The target is a four-helix bundle protein from Luteitalea.

Target sequence: MSELPRQDLVARARVFSVRLLKVCEGLFRDPGCSRRFVENLAAAGTAIGQNLSEAQSSMSRRQMAQCYRVALRESREARHSLQIVHDLHKGDASEVAWLAGEANEFIAMLVTSVRRLDEPADRDGSLR

Starting nanobody, numbered sequentially along the chain: EVQLVESGGGLVQAGGSLRLSCVASGIITDFNVMAWYRQPPGNERDWVATIYRENKEYADSVKGRFTVSRDNAKNTLYLQMNSLEPEDTATYYCWDDQNQIWGQGTLVTVSS

Backbone model:
């Protein structure tokens, strides 16, 4: 019953990206944080929405699934980095927790979406 | 390091039911994205169900027959399998996405 989440996912990922970059802004100013680490976190987190948006314009189920696989990988990377931020006690704790929870939401939905797109098209009846 | 141990597999007649358990050695919470996968004999490991907080997702082939749940107080993930079919024969694996770890698996054999 998740027929609308694809459109909601892109908008949701944009909100995630904005809040993530605000956290990263503070982390860039923290002398205890590696600049490369924060850059990697920002890149992974913003790539989620970029790949979800690209999936919406894909020409085929296979292309869409590949975009979702990238978004899934980026969500896991962002979650890992956000757990490190949490363990270091850095950033606004409530924001870091919210971001990690949203990354988990993306992971849970993307695992399902990737699996369903990998199934034979005869079940769906469409070939995009 | 968290370790996962599945149990509850066995031989069951078609139409029967089984409940699988996955006990974690460490603490798991609603923030853990947990899943069940299965590997039929001679085939690749295939996704069955995912649970995150209150959200549950199922592969189309098991929808309506299988239910995933968790008991955080017991660090345990469950898979209730009803109306079993021979095609459900597989080794069932628990997956913790947070820790990127698999359990060792429990074999389910459904005879006709």
């Amino acid at each position: 019953m998740s027929e609308l989440p694809r459109q909601d996912l892109v908008a949701r990922a944009r909100v995630f990206s904005v809040r993530l970059l605000k956290v990263c802004e503070g982390l860039f100013r923290d002398p205890g944080c590696s600049r490369r680490f924060v850059e990697n976190l920002a890149a992974a987190g913003t790539a989620i929405g970029q790949n979800l948006s690209e999936a919406q314009s894909s020409m085929s189920r296979r292309q869409m699934a590949q975009c979702y696989r990238v978004a899934l990988r980026e969500s896991r990377e962002a979650r890992h980095s956000l757990q490190i931020v949490h363990d270091l006690h850095k950033g606004d704790a409530s924001e870091v927790a919210w971001l990690a929870g949203e990354a988990n939401e993306f992971i849970a939905m993307l695992v399902t979406s990737v699996r369903r797109l990998d199934e034979p098209a005869d079940r769906d009846g469409s070939l995009r | 390091e968290v370790q996962l141990v599945e149990s509850g597999g066995g031989l069951v007649q078609a139409g029967g039911s089984l409940r699988l358990s996955c006990v974690a050695s460490g603490i798991i919470t609603d923030f853990n994205v947990m899943a069940w996968y299965r590997q039929p004999p001679g085939n690749e490991r295939d996704w069955v169900a995912t649970i995150y907080r209150e959200n549950k997702e199922y592969a189309d082939s098991v929808k309506g027959r299988f239910t995933v749940s968790r008991d955080n107080a017991k660090n345990t993930l469950y898979l209730q399998m009803n109306s079993l079919e021979p095609e459900d024969t597989a080794t069932y694996y628990c997956w913790d996405d947070q820790n990127q770890i698999w359990g060792q698996g429990t074999l389910v054999t459904v005879s006709s």

All structures and binding outcomes described here are computer predictions, not measurements.

## Design 1: Tyr58Met

The starting nanobody is the first baseline. Its Tyr58, in CDR2, only grazes the target's Arg116. With Tyr58Met in place, the target is predicted to be engaged about as well as before. Methionine makes the same marginal contact, suggesting that the ring contributes little. The baseline stands.

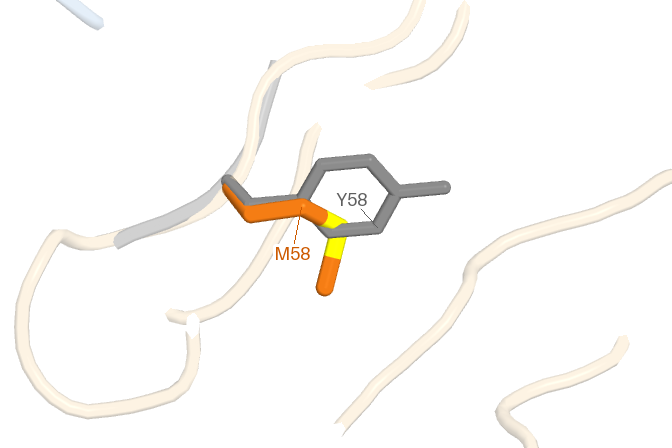
Tyr58Met, with the old side chain gray and the new one orange; target residues, blue in these close-ups, are too distant to appear here. Dashes in these pictures mark polar contacts in a single prediction; a bond that most other predictions lack is treated as absent in the text.

## Design 2: Phe31Tyr

Phe31, in CDR1, hydrogen-bonds through its backbone to the target's Asn104. Predicted affinity for the Phe31Tyr variant goes down, and the mutation is dropped. No reliable pose emerges, so the cost of the added hydroxyl is unexplained.

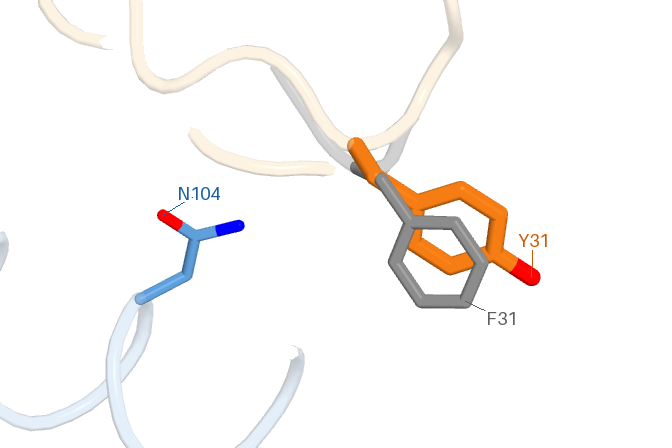
Phe31Tyr beside the target's Asn104.

## Design 3: Gln100Asn

Gln100, in CDR3, brushes the target's Arg76 and Arg79. The Gln100Asn variant is expected to bind less well and is not kept. Its placement is uncertain, and such faint original contacts do not explain why shortening the side chain matters.

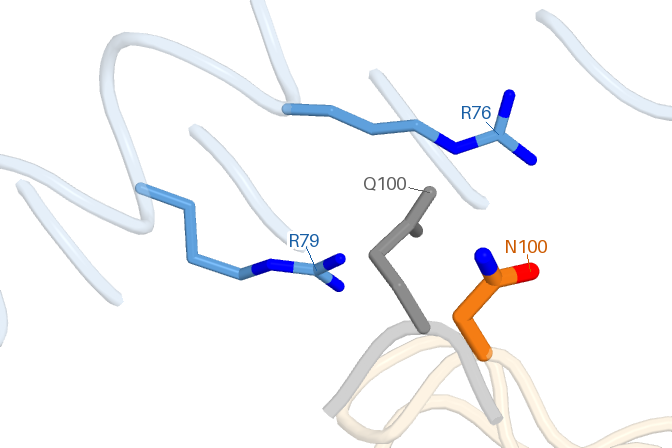
Gln100Asn with the target's Arg76 and Arg79.

## Design 4: Asp97Tyr

Asp97, in CDR3, forms salt bridges with the target's Arg76 and Arg79, and its backbone also hydrogen-bonds to Arg79. With Asp97Tyr in place, modelled engagement is far worse than the baseline's. No dependable pose is found, probably because a neutral ring cannot replace a carboxylate paired with arginines. Asp97 stays.

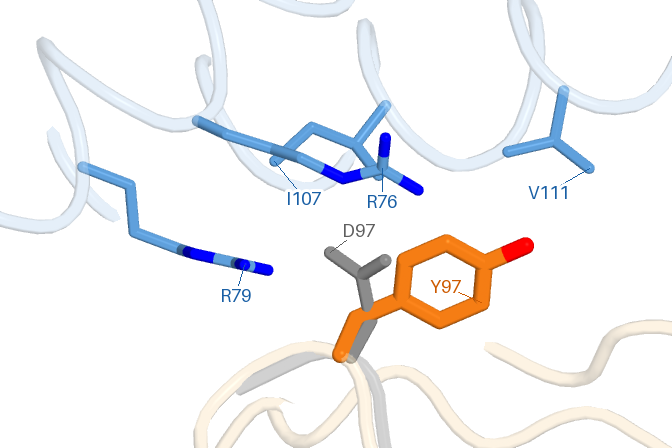
Asp97Tyr laid onto the baseline pose, with the target's Arg76, Arg79, Ile107 and Val111.

## Design 5: Val33Asn

Val33, in CDR1, rests against the target's Asn104. Predicted affinity for Val33Asn falls steeply, and valine is retained. The variant cannot be placed with confidence, but burying a polar amide where a small hydrophobic group fitted may be costly.

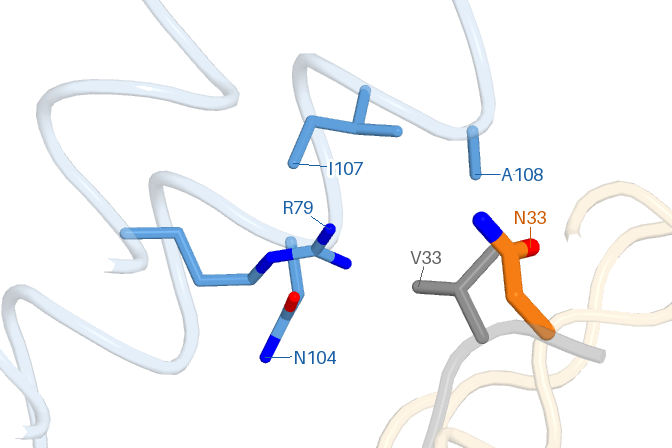
Val33Asn with the target's Arg79, Asn104, Ile107 and Ala108.

## Design 6: Phe31Asp/Asn55Tyr

Phe31 supplies its backbone hydrogen bond to the target's Asn104, while Asn55, in CDR2, hydrogen-bonds to the target's Glu105. The Phe31Asp/Asn55Tyr variant is predicted to bind better and becomes the baseline.

Asp31 keeps the backbone bond. Tyr55 gives up Glu105 and lies against the target's Ala108 and Met109, while the nanobody's framework residue Trp47 loses contact with the target's Val111. Covering a hydrophobic patch plausibly helps, although this design cannot separate the two mutations.

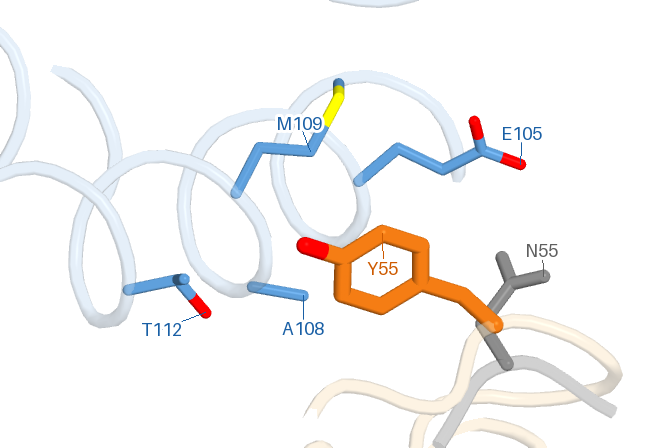
Asn55Tyr with the target's Glu105, Ala108, Met109 and Thr112.

## Design 7: Thr50Ile

Thr50, in CDR2, sits against the target's Ala108. With Thr50Ile in place, the target is predicted to be engaged far better. Isoleucine keeps that contact and also reaches the target's Val111. These residues lie about a helical turn apart, and a larger, wholly nonpolar side chain probably fills the space beside them without burying a hydroxyl. This is the new baseline.

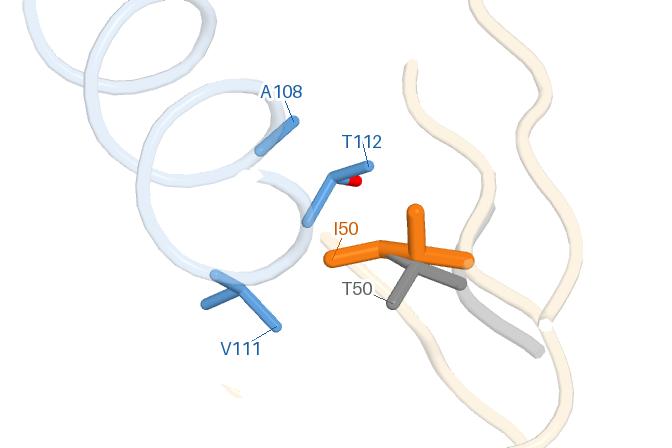
Thr50Ile with the target's Ala108, Val111 and Thr112.

## Design 8: Tyr52Ser

Tyr52, in CDR2, hydrogen-bonds to the backbone of the target's Gly101 and leans on its Asn104 and Glu105. Predicted affinity for Tyr52Ser goes up, and the mutation is carried forward.

Ser52 hydrogen-bonds to Glu105, as the backbones of the nanobody's Arg53 and Glu54 now do. Val33 also gains contact with the target's Ile107. Removing the ring seems to let the loop settle around the glutamate, so a smaller residue can improve its neighbors' contacts.

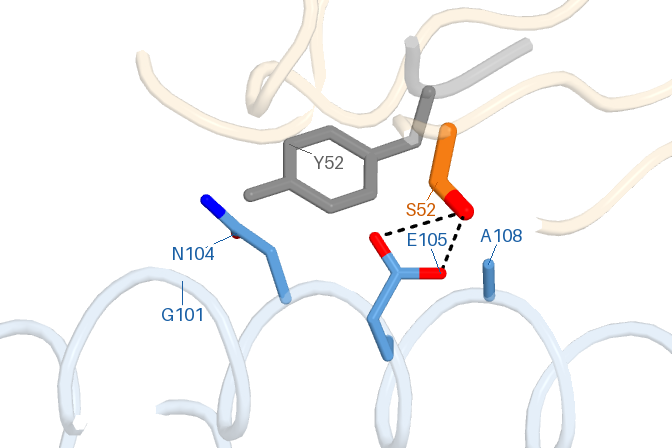
Tyr52Ser with the target's Gly101, Asn104, Glu105 and Ala108.

## Design 9: Tyr58Asn

In the current baseline, Tyr58 hydrogen-bonds through its backbone to the target's Arg116. The Tyr58Asn variant is expected to bind about equally well. Asparagine preserves the bond, as suits an interaction made by the main chain. The baseline is unchanged.

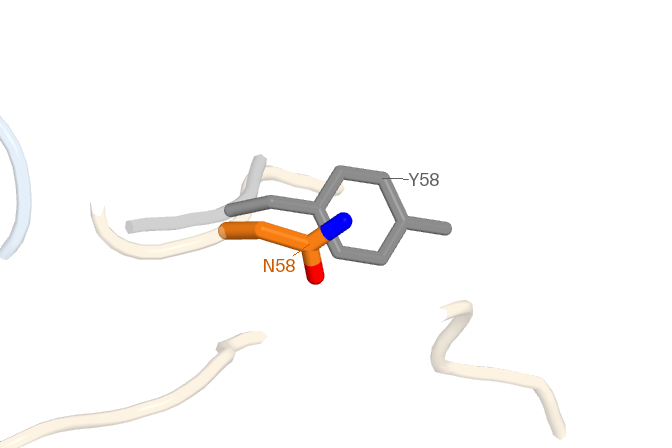
Tyr58Asn, with no target residue near enough to be drawn.

## Design 10: Asp31Ile/Arg53Glu

Asp31 makes a backbone hydrogen bond to the target's Asn104. Arg53, in CDR2, forms a salt bridge with the target's Glu102 and a backbone hydrogen bond to its Glu105. With Asp31Ile/Arg53Glu in place, modelled engagement roughly matches the baseline's, and neither mutation is adopted.

The backbone bonds survive. Ile31 adds packing against the target's Gly101, whereas Glu53 loses the salt bridge and brings negative charge close to Glu105. A gain may offset a loss, or both changes may matter little.

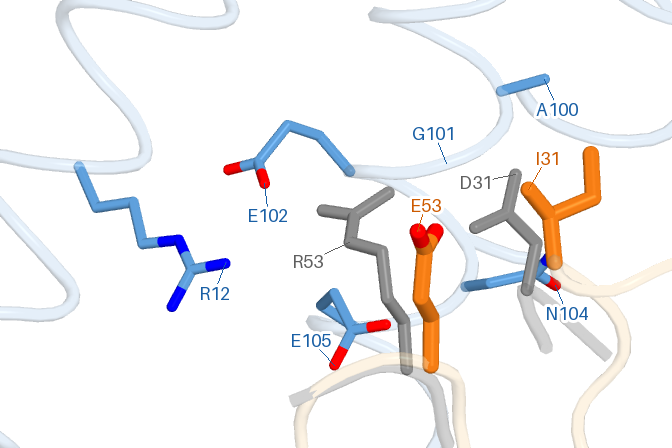
Asp31Ile/Arg53Glu with target residues including Gly101, Glu102, Asn104 and Glu105.

## Design 11: Tyr55Asn

Tyr55 now covers the target's Ala108, Met109 and Thr112 and hydrogen-bonds to Thr112. Predicted affinity for the Tyr55Asn reversion goes down, so tyrosine stays.

Asn55 recovers its hydrogen bond to the target's Glu105 but leaves the patch. The nanobody's Val33 and Glu57 also lose their packing against the target's Ala108 and Arg116, respectively. This single mutation supports the idea that Tyr55 contributed to the gain in design 6.

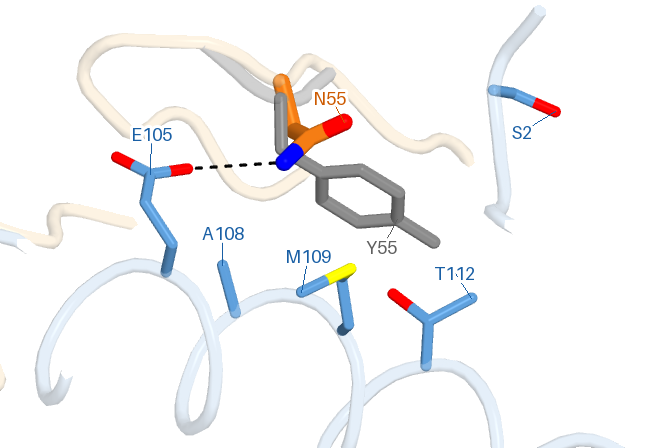
Tyr55Asn with target residues including Glu105, Ala108, Met109 and Thr112.

## Design 12: Asp97Ser

Asp97 still pairs with the target's Arg76 and Arg79. The Asp97Ser variant is predicted to bind far worse and is discarded.

Ser97 merely skims the target's Ile107. The nanobody's Val33 loses contact with that residue, and its Gln98 loses a hydrogen bond to the target's Gln83. Since small serine and bulky tyrosine both fare badly, the missing charge is a likelier cause than size.

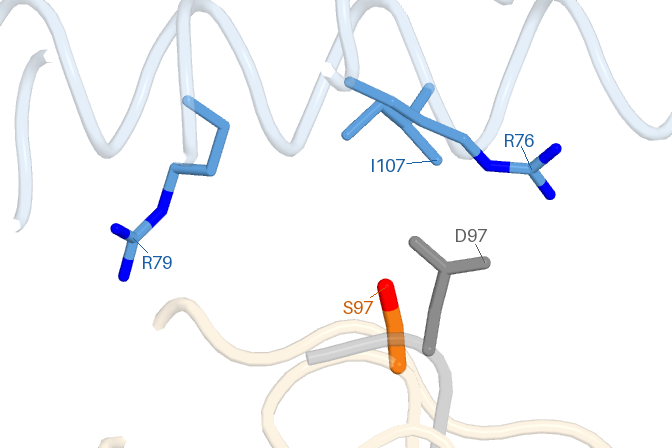
Asp97Ser with the target's Arg76, Arg79 and Ile107.

## Design 13: Tyr55Leu

Tyr55 combines packing on the target's Ala108, Met109 and Thr112 with a hydrogen bond to Thr112. With Tyr55Leu in place, the target is predicted to be engaged about as well as by the baseline, which is retained.

Leucine covers Ala108 and Met109 but not Thr112. The nanobody's Val33 and Glu57 lose the same contacts as in design 11, so those losses probably do not explain that decline. Nonpolar coverage appears to matter here more than the ring or its hydroxyl.

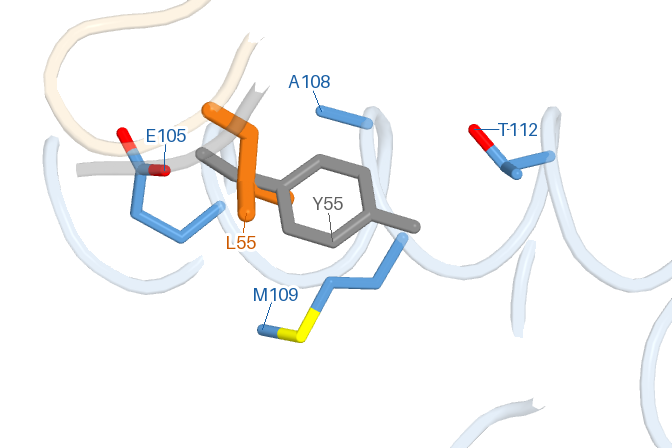
Tyr55Leu with the target's Glu105, Ala108, Met109 and Thr112.

## Design 14: Tyr55Met/Asp97Tyr

Tyr55 covers the patch around the target's Met109, and Asp97 bridges the target's Arg76 and Arg79. Predicted affinity for Tyr55Met/Asp97Tyr drops sharply, and neither mutation is kept. No credible pose is obtained. Asp97Tyr alone was very damaging in design 4 and could account for this result, leaving the effect of Met55 unknown.

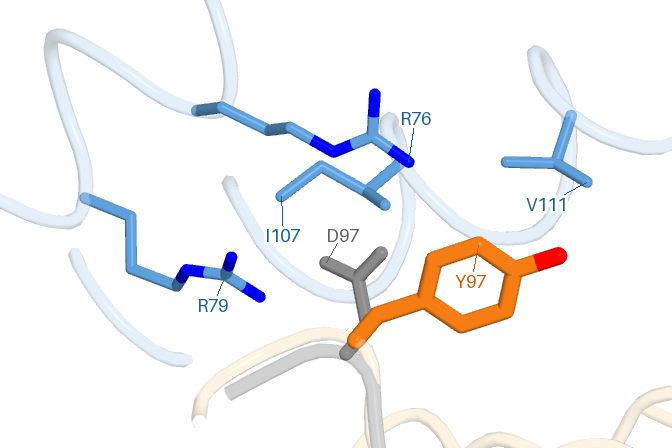
Asp97Tyr laid onto the baseline pose, with the target's Arg76, Arg79, Ile107 and Val111.

## Design 15: Ile50Thr

Ile50 lies against the target's Ala108 and Val111. The Ile50Thr reversion is expected to bind worse. Threonine keeps Ala108 but no longer reaches Val111, reinforcing the inference that the extra hydrophobic contact matters. Isoleucine remains.

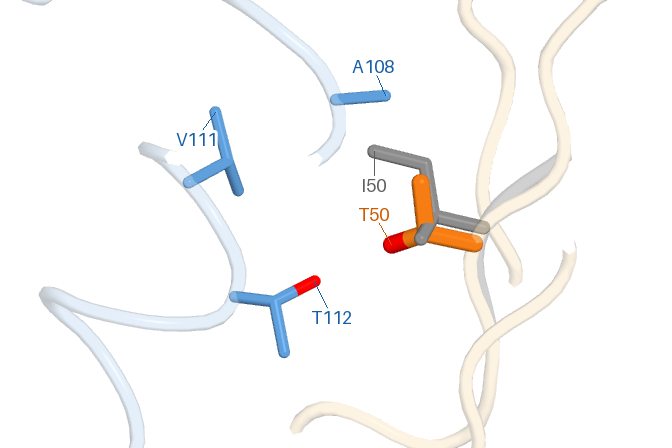
Ile50Thr with the target's Ala108, Val111 and Thr112.

## Design 16: Ile50Gln/Tyr58Asp

Ile50 contacts the target's Ala108 and Val111, and the Tyr58 backbone bonds to the target's Arg116. With Ile50Gln/Tyr58Asp in place, modelled engagement is worse, and the baseline holds.

Gln50 still touches both residues and adds a hydrogen bond to the Ala108 backbone, while Asp58 makes no lasting target contact. The nanobody's Val33 loses the target's Ile107, and Tyr55 loses its packing on the target's Ala108 and Thr112. A polar amide may suit the hydrophobic site poorly, but either mutation could be responsible.

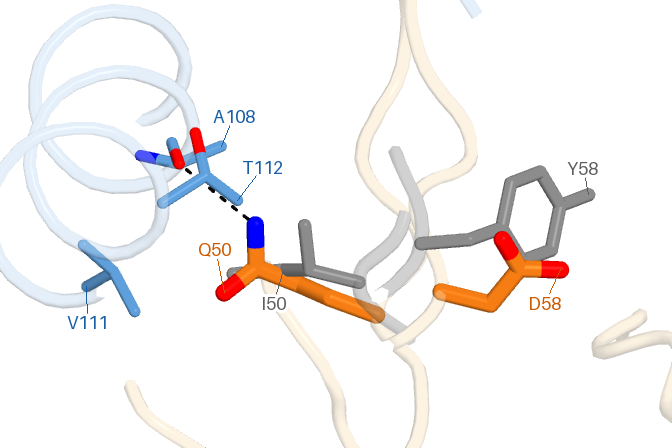
Ile50Gln/Tyr58Asp with the target's Ala108, Val111 and Thr112.

## Design 17: Glu57Trp

Glu57, in CDR2, packs against the target's Thr112 and Arg116 and forms a salt bridge with Arg116. Predicted affinity for Glu57Trp goes down greatly, and the mutation is rejected.

Tryptophan keeps Thr112 and reaches the target's N-terminus, hydrogen-bonding to the Met1 backbone and touching Ser2. However, the salt bridge disappears, the nanobody's Trp47 and Tyr55 stop packing on Thr112, and Tyr55 also leaves the target's Ala108. Lost charge pairing and crowding by the large ring probably outweigh the new contacts.

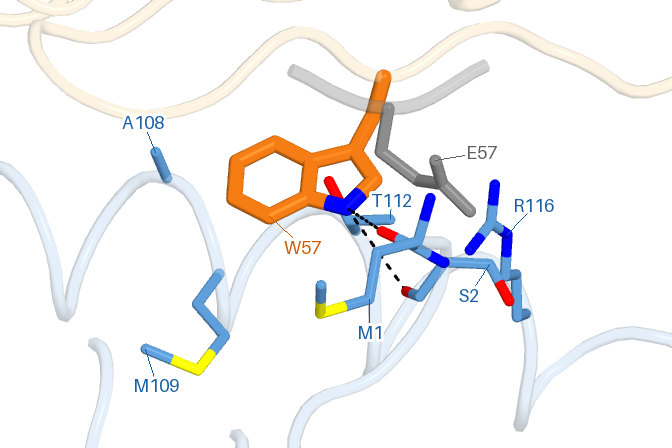
Glu57Trp with target residues including Met1, Ser2, Thr112 and Arg116.

## What the predictions favor

The best design overall is design 8, carrying Phe31Asp/Thr50Ile/Tyr52Ser/Asn55Tyr. It has a confidently modelled interface and is predicted to bind far better than the starting nanobody.

Final sequence: EVQLVESGGGLVQAGGSLRLSCVASGIITDDNVMAWYRQPPGNERDWVAIISREYKEYADSVKGRFTVSRDNAKNTLYLQMNSLEPEDTATYYCWDDQNQIWGQGTLVTVSS

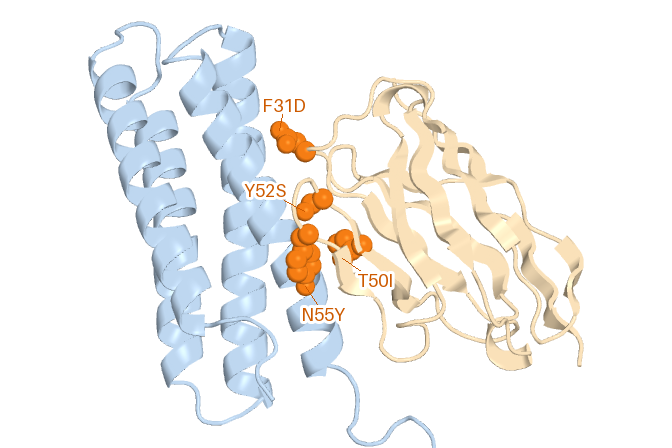
The final complex, with the target pale blue, the nanobody pale orange and the side chains that differ from the start as orange spheres.

The predictions favor nonpolar coverage of the target's helical face at Ile107, Ala108, Met109 and Val111. On the nanobody, this means valine at 33, isoleucine at 50, and tyrosine or leucine at 55. Small serine at 52 is preferred to tyrosine, apparently letting CDR2 hydrogen-bond around the target's Glu105.

Around this patch, they favor acidic side chains facing the target's arginines. The nanobody's Asp97, paired with Arg76 and Arg79, has the clearest support, followed by Glu57, paired with Arg116. Its framework residues Asp46 and Asp60 also pair with the target's Arg115 and Arg116, respectively, but remain untested.

Nanobody positions 31 and 58 interact mainly through their backbones and appear more permissive, although tyrosine at 31 lowers predicted affinity, as does shortening Gln100. The main changes to avoid are removing the charge at 97, placing tryptophan at 57, and substituting polar residues at 33, 50 or 55.